# Mutating a minibinder along the strands of FliW

The surface of Pelagibius FliW covered by this minibinder consists mainly of β-strands and the loops at their ends. It offers exposed backbone for hydrogen bonding, a patch of aromatic and aliphatic side chains, and a scattering of charged groups. All structures and binding outcomes described here are computed, and none has been measured.

Target sequence: MPREQMAAKMAAPAAPGAIASATPSEGVKTKTIDTRFGTIEFDLNQALTFPKAIPGFVGYQSFGLAMVPSETQSSFMLLQALEPTDLSFIVLPYDPAAALIETKDVEAAQQQLGIAPADCAVMLIATFRKLGSSFETSVNMRAPIFIDTTNRLAWQHIMTNDRYDVRHTL

Starting binder, 65 residues: MIWVAVIDPDGRLIWVEIDDDSEIDDDDYEEPSHFRKHDGIWYYFVGDYVYIFYKGKRYRVKLDR

Structure prediction before any mutation:
Amino acid sequence: MPREQMAAKMAAPAAPGAIASATPSEGVKTKTIDTRFGTIEFDLNQALTFPKAIPGFVGYQSFGLAMVPSETQSSFMLLQALEPTDLSFIVLPYDPAAALIETKDVEAAQQQLGIAPADCAVMLIATFRKLGSSFETSVNMRAPIFIDTTNRLAWQHIMTNDRYDVRHTL
Amino acid sequence: MIWVAVIDPDGRLIWVEIDDDSEIDDDDYEEPSHFRKHDGIWYYFVGDYVYIFYKGKRYRVKLDR
Repeated sequence: MPREQMAAKMAAPAAPGAIASATPSEGVKTKTIDTRFGTIEFDLNQALTFPKAIPGFVGYQSFGLAMVPSETQSSFMLLQALEPTDLSFIVLPYDPAAALIETKDVEAAQQQLGIAPADCAVMLIATFRKLGSSFETSVNMRAPIFIDTTNRLAWQHIMTNDRYDVRHTL
Repeated sequence: MIWVAVIDPDGRLIWVEIDDDSEIDDDDYEEPSHFRKHDGIWYYFVGDYVYIFYKGKRYRVKLDR
């Protein structure tokens, strides 16, 4: 699948199970949450479970993903805590074609976390800064979120070498 | 103008007044890695400021610290 430049190109792969269902199937459990971007209905069958809490956020094990609303093309997603609902992050799906994380380091994380390479998605926590009329986006390359898309598990994994910054400007 | 309650980084409940003068749309700002909610209000802290999302707008209030 073709991939775009890092800032716009982190947009290319939709994270598996990343988009809240627009129309839930009959019998599917959902949860409606008043998020920073308005009311969103999350499909609980697509929820991600963090077996270890994101560092600093004990008590938040279950998260949903939804696209962040935008008038322009955007791949940013909302990582929304499902219970309690008072925590969220903005994340960007990592496109391997951008090569910002070395393949060997992704593979090492997959091996350590027990994620089959074919089932792995990676997301980077994003921060934003408005500077005059422009926006600067930074991502946490030091501690990417690794997702096992088949088992619906996720971890914030701290990279074991020093080549990745906690605030990498795109 | 309205008053909103938020939880500061030390875990204390504080009341913050927002009005048209505290709304930002052209100012420089920074967002952190995560966002919190209290009493239906999403917010975050950066430096001496609290930022509050209310009715589709962002407000910034300097804390007296």

The starting binder pairs its third strand with target F128 and K130 through backbone hydrogen bonds, and its fourth strand with target D86 and S88. The connecting loop crosses target F57, L87 and F89, while binder W42 rests against target T35, R36 and neighbouring residues. Mutations always refer to the binder. Each design is built on the running best and compared with it, and its mutations are carried forward only if it becomes the new running best.

## The loops flanking the third strand

D25P+D28V is predicted to diminish affinity severely, and the model finds no reliable binding arrangement. In the starting binder, D25 only grazes target K130, whereas D28 lies against target K130 and L131 and hydrogen-bonds to the backbone of G132. Valine has no polar side chain to offer and proline restricts the loop, so either could be responsible.

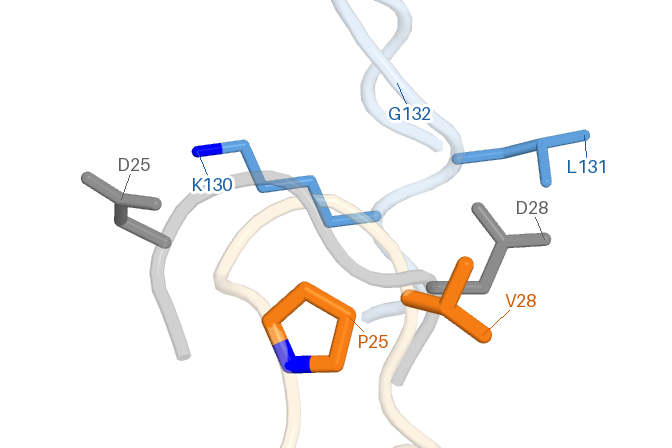
D25P and D28V near target K130, L131 and G132, with old side chains in gray, new ones in orange and target residues in blue. In every panel, a dashed line is a polar contact in that particular model; some don't hold up in repeat predictions, and the text doesn't count them.

With P32E+H34P, the modelled binder is likely tighter than the running best. Binder E32, like the proline before it, only brushes target T127. P34 keeps the histidine's contacts with target F57, L87 and F89, and its nonpolar ring may suit this patch while stiffening the loop. Binder S33 now meets target F89 and bonds to the backbone of I90, although binder K37 loses a hydrogen bond to target T85. This design becomes the running best.

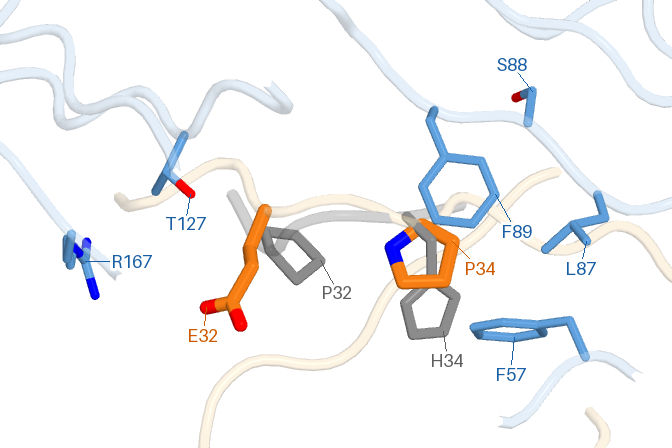
H34P and P32E with target F57, L87, F89, T127 and R167.

The D20P+S33Q+D64E mutant looks, in the prediction, like an improvement. Binder Q33 retains the hydrogen bond to the backbone of target I90, and its longer side chain extends the packing from target F89 to I90 and I125. Binder E32 also forms a salt bridge with target R167, while binder F35, W42 and F53 give up some contacts. Positions 20 and 64 make no lasting contact, so glutamine is the plausible, though unproven, source of the gain. All three mutations enter the running best.

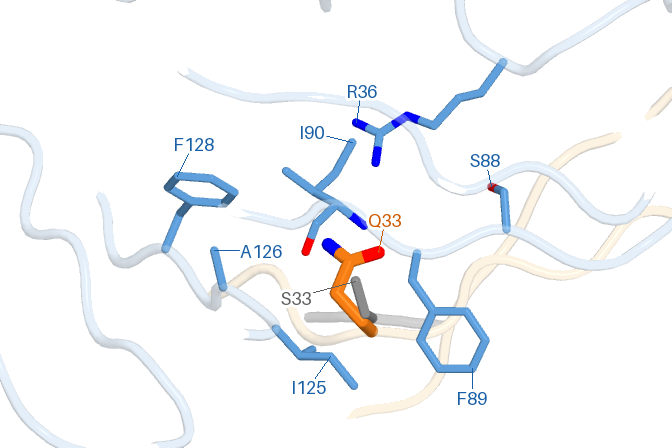
S33Q with target F89, I90, I125 and A126.

## The outer strands and the loop beside target K130

With I2P+D8L in place, the binder is predicted to bind the target much as before. Both positions lie in the first strand, out of steady contact before and after mutation. At the interface, binder D27 trades its bond to target K130 for backbone pairing with G132, and binder D28 releases target L131 and G132. The running best is unchanged.

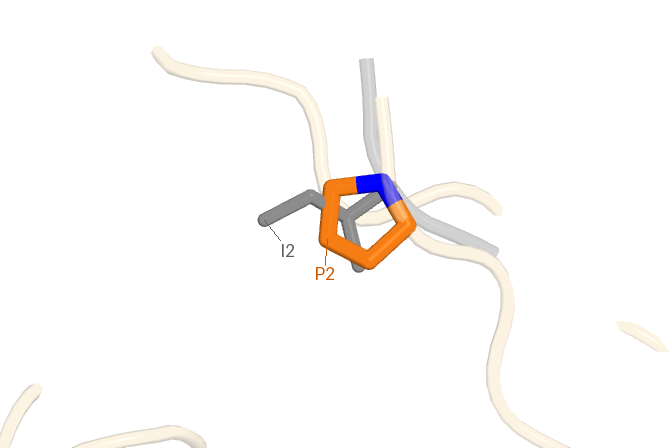
I2P, with no target residue close enough to be drawn.

P9E+D25P+I52V seems, by computation, to leave affinity intact. Positions 9 and 52 remain off the interface, and position 25 loses only its glancing contact with target K130. Binder D27 and D28 shift much as in the preceding design. The tolerance of D25P here points to D28V as the likelier cause of the first design's loss, although the background differs. These mutations are not retained.

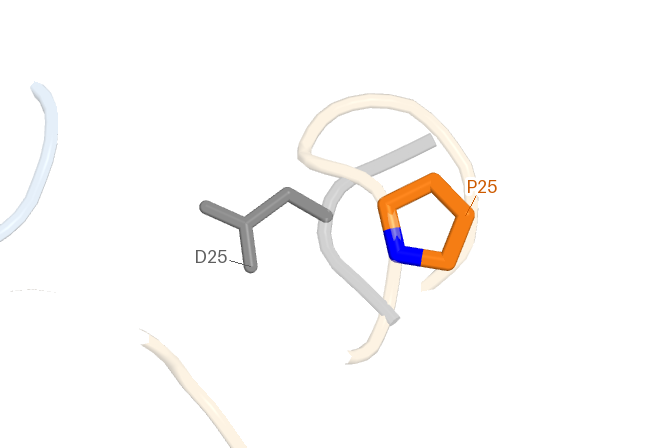
D25P, with no target residue near enough to appear.

With E17K+I18L, the modelled binder is likely looser than the running best. Neither second-strand position holds a target contact in either form. Binder D27 and D28 rearrange again, but the same shift accompanied two neutral outcomes, so the contacts do not explain this one.

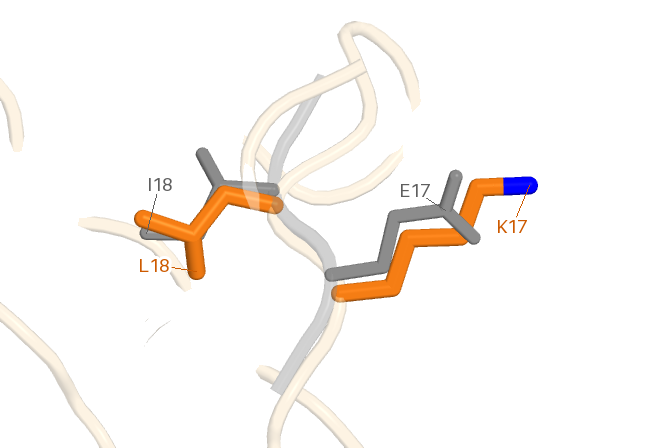
E17K and I18L, with no target residue within drawing distance.

The E17K+D28E mutant looks like a step backward in predicted affinity. Binder E28 keeps the charge of aspartate but loses its bond to the backbone of target G132 and scarcely reaches L131. Binder D27 gains a salt bridge with target K130, while binder Y29 leaves target F135. The longer acid may fit poorly, but E17K, still outside the interface, is common to this loss and the previous one and could account for both.

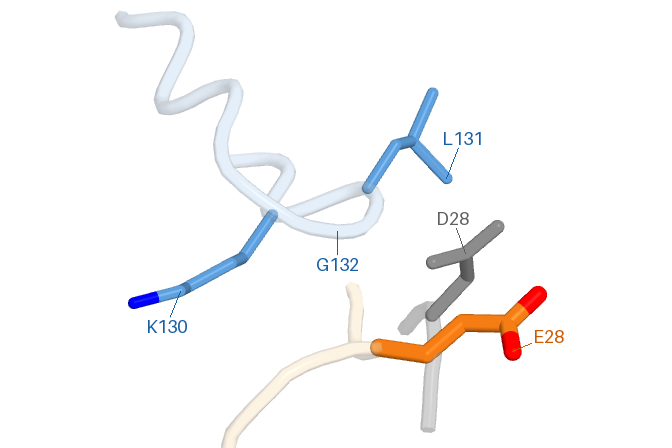
D28E beside target K130, L131 and G132.

## The paired strands and their side chains

Once Y29L+K37E is introduced, the binder is predicted to bind far more loosely, with no dependable placement on the target. Binder Y29 normally pairs with target K130 and lies against K130 and F135, a surface that leucine may cover less well. Binder K37 pairs with target D86 and bonds to the backbone of target D34. Glutamate cannot donate that side-chain bond and would bring negative charge near both aspartates.

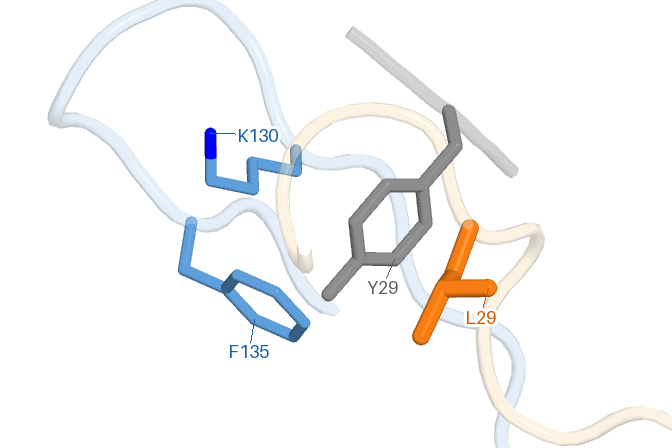
Y29L laid onto the earlier design's pose, with target K130 and F135.

E31L+R36E is expected to diminish affinity sharply, leaving the complex poorly defined. Binder E31 pairs with target F128 and forms a salt bridge with target R36, which leucine cannot maintain. The binder's own R36 hydrogen-bonds to target Y60 and the backbone of D86. Reversing its charge would remove those donor groups and place an acid beside target D86.

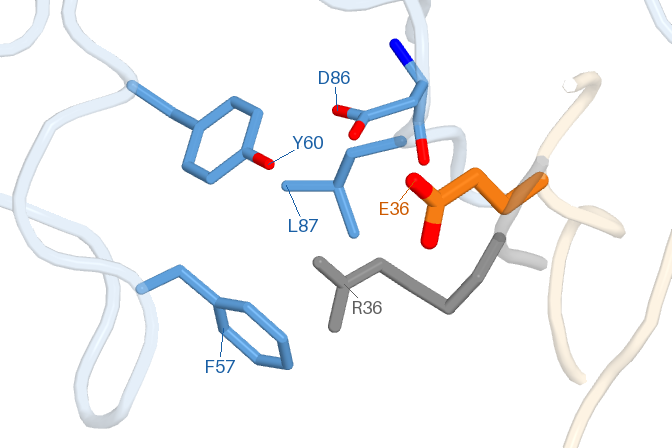
R36E laid onto the earlier design's pose, with target F57, Y60, D86 and L87.

With Y29F+E30Y+E31R, the modelled binder is likely much looser than the running best, and its position is uncertain. Phenylalanine preserves the ring at position 29, but the other mutations remove the salt bridges from binder E30 to target R167 and from binder E31 to target R36. An arginine at position 31 would also face a like charge, making electrostatics a reasonable explanation.

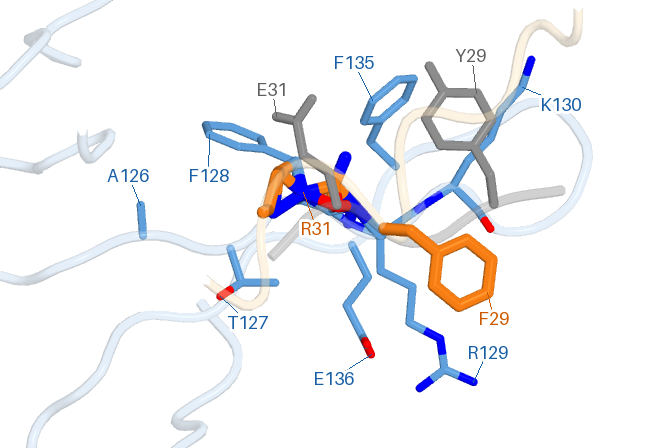
E31R and Y29F with target F128, R129, K130 and F135.

The E32A+R36H+W42Y mutant looks like a large step backward in the model, which yields no trustworthy complex. Alanine cannot keep binder E32's salt bridge with target R167, and histidine probably lacks the reach of binder R36 toward target Y60 and D86. Tyrosine offers a smaller ring where binder W42 covers target T35, R36, D86 and L87. These effects cannot be separated.

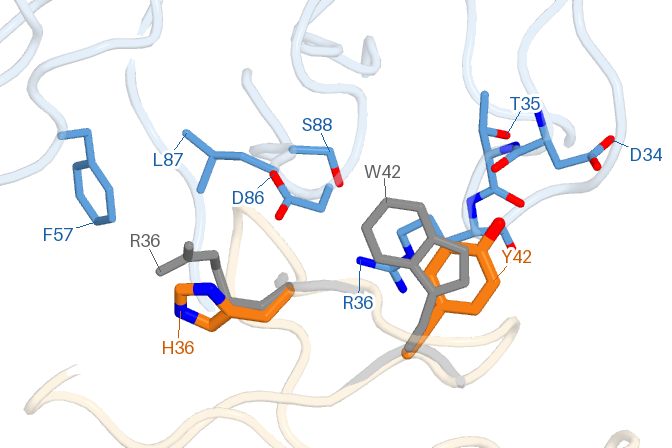
W42Y and R36H laid onto the earlier design's pose, with target T35, R36, D86 and L87.

Carrying Y29W+K37N+W42D, the binder is predicted to bind far more loosely and has no well-supported orientation. Tryptophan enlarges the ring beside target K130 and F135, and asparagine may be too short for lysine's bond to the backbone of target D34. The harshest change chemically is probably W42D, which replaces a broad aromatic surface with a small acid near target D86.

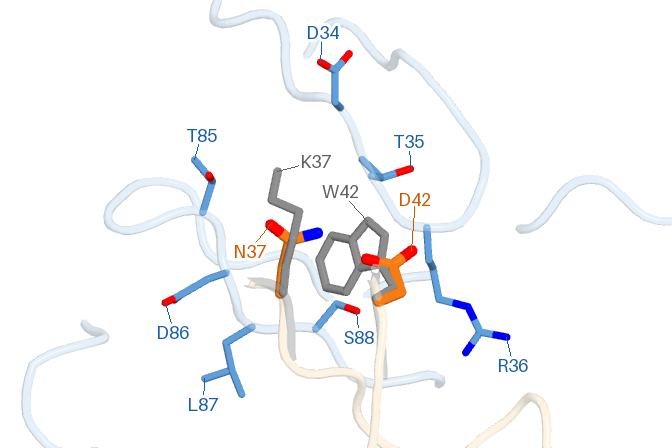
W42D and K37N laid onto the earlier design's pose, with target D34, T35, R36 and D86.

E31T+F35K is predicted to reduce affinity greatly, and no convincing bound arrangement emerges. Both positions normally meet target R36, binder E31 through a salt bridge and binder F35 through packing. The mutations remove a complementary charge and add a repelling one, which may unsettle the backbone pairing with target F128 and S88.

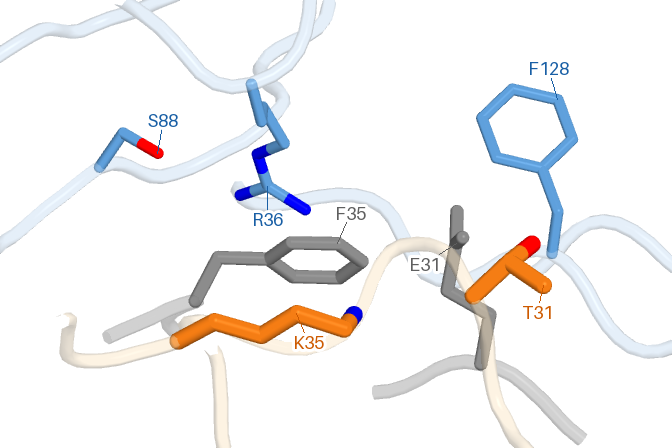
F35K and E31T with target R36, S88 and F128.

With Y29W+E30L, the computed binder is likely far looser than the running best, again without a credible placement. Leucine cannot replace binder E30's salt bridge with target R167, and tryptophan may not fit where tyrosine meets target K130 and F135. Since binder E31 is retained, the third strand appears sensitive beyond that one residue.

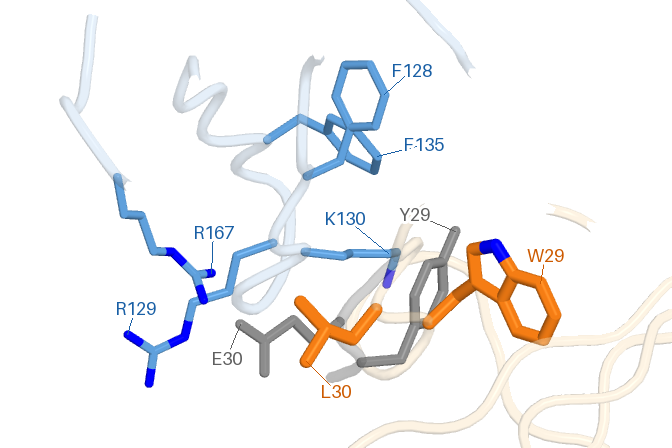
Y29W and E30L laid onto the earlier design's pose, with target K130, F135 and R167.

## The central loop and the strands on either side

The E31Y+Q33S+P34H mutant looks like a major setback in predicted affinity. Binder Y31 keeps the pairing with target F128 and adds packing on I90, but forfeits the salt bridge with target R36. Binder S33 only skims the surface that glutamine filled, H34 contacts the same residues as proline, and E32 loses target R167. New packing apparently fails to compensate, although the reversions at 33 and 34 prevent blaming tyrosine alone.

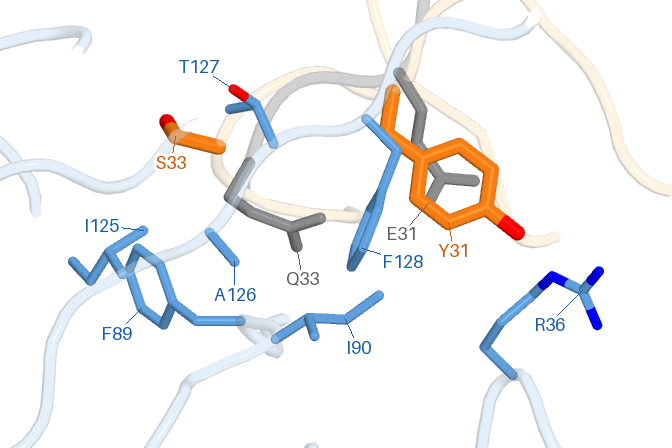
Q33S and E31Y with target R36, F89, I90, I125 and F128.

Once Y29K+Q33V+F35M is introduced, the binder is expected to bind much more loosely, and the model cannot place it reliably. Lysine replaces an aromatic ring with positive charge beside target K130. Valine lacks glutamine's reach and polar tip near target I90, and methionine replaces the ring against target R36. Any of these may contribute.

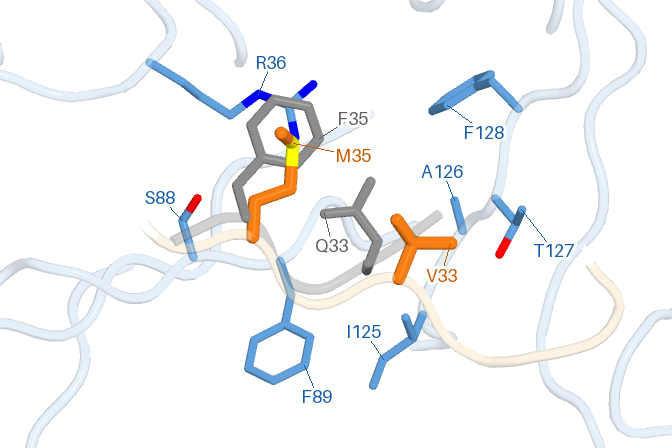
Q33V and F35M with target R36, S88, F89 and I125.

D28W+Y29F+K37Y is predicted to weaken binding greatly. Backbone pairing with target K130 and D86 survives, but binder W28 loses the hydrogen bond to target G132, F29 no longer meets target F135, and Y37 loses the bond to target D34. Binder R36 also releases target Y60 and the backbone of D86. Despite some new contacts, including one from binder Q33 to target A126, aromatic bulk seems a poor substitute for these polar interactions.

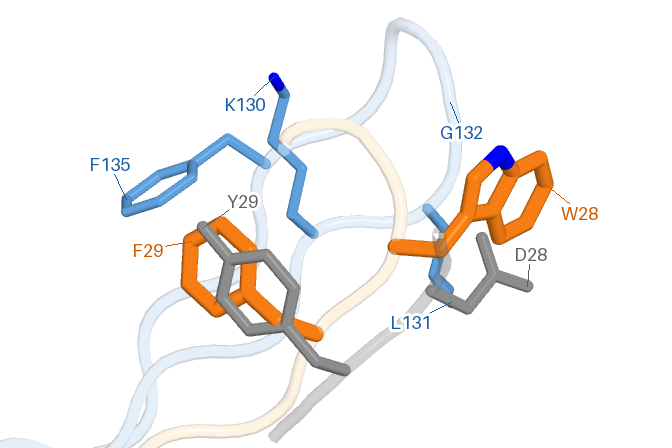
Y29F and D28W with target K130, L131, G132 and F135.

With D27Q+F35T, the modelled binder is likely on par with the running best. Binder Q27 loses the backbone bond to target K130. Binder T35 keeps the pairing with target S88 and the packing on target R36, and adds a hydrogen bond to that arginine, though binder R58 now brings a like charge close to it. Gains and losses may cancel, but an aromatic ring appears dispensable at position 35. The running best stays.

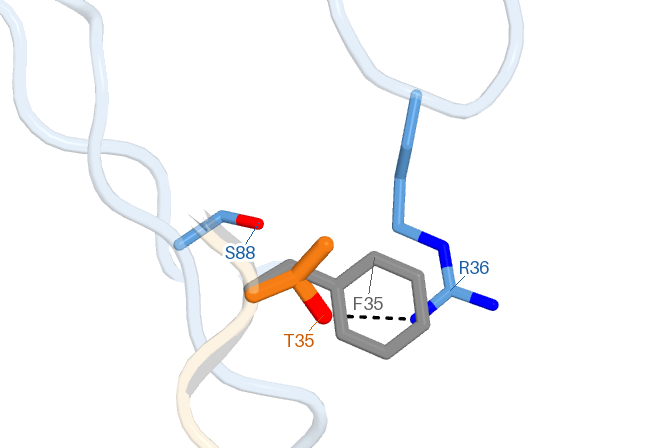
F35T with target R36 and S88.

The Y29E+E31A+Q33W mutant looks like a large step backward in the prediction, with no reliable bound structure. Glutamate removes the ring that meets target F135, and alanine abolishes the salt bridge with target R36. Tryptophan may be too bulky for the space glutamine occupies beside target F89, I90 and I125.

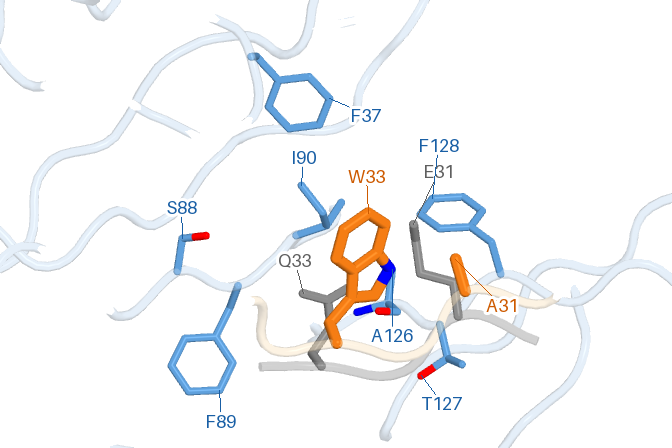
Q33W and E31A with target F89, I90, A126 and F128.

## What the FliW surface asks of a binder

The best design overall carries D20P+P32E+S33Q+H34P+D64E. It is predicted to bind far better than the starting binder, with a confidently modelled interface.

Final sequence: MIWVAVIDPDGRLIWVEIDPDSEIDDDDYEEEQPFRKHDGIWYYFVGDYVYIFYKGKRYRVKLER

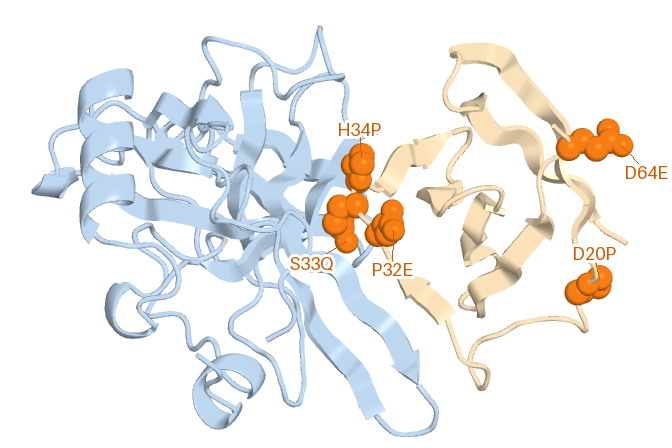
The final complex, with the target in pale blue, the binder in pale orange and side chains that differ from the start as orange spheres.

The predictions favor a binder whose positions 29, 31, 35 and 37 pair through the backbone with target K130, F128, S88 and D86, respectively. Acids at binder positions 30 and 32 meet target R167, and one at 31 meets target R36. In the central loop, the favored combination is glutamine at 33, providing both packing and a hydrogen bond, and proline at 34 over target F57, L87 and F89. Binder Y29 and W42 supply aromatic surface, while binder D28, R36 and K37 supply hydrogen bonds to the target backbone. Position 35 accepts phenylalanine or threonine, and position 27 and several sites off the interface appear permissive.

The predictions argue against removing the acids, placing positive charge opposite target R36 or K130, putting an acid near target D86, and trading hydrogen-bonding side chains for bulk. They also counsel caution with E17K, despite its lack of target contacts. Every design that replaces binder Y29, E31, R36, K37 or W42 is predicted to bind far more weakly, but each carries several mutations, so the case for preserving this group is stronger than the case for any single member.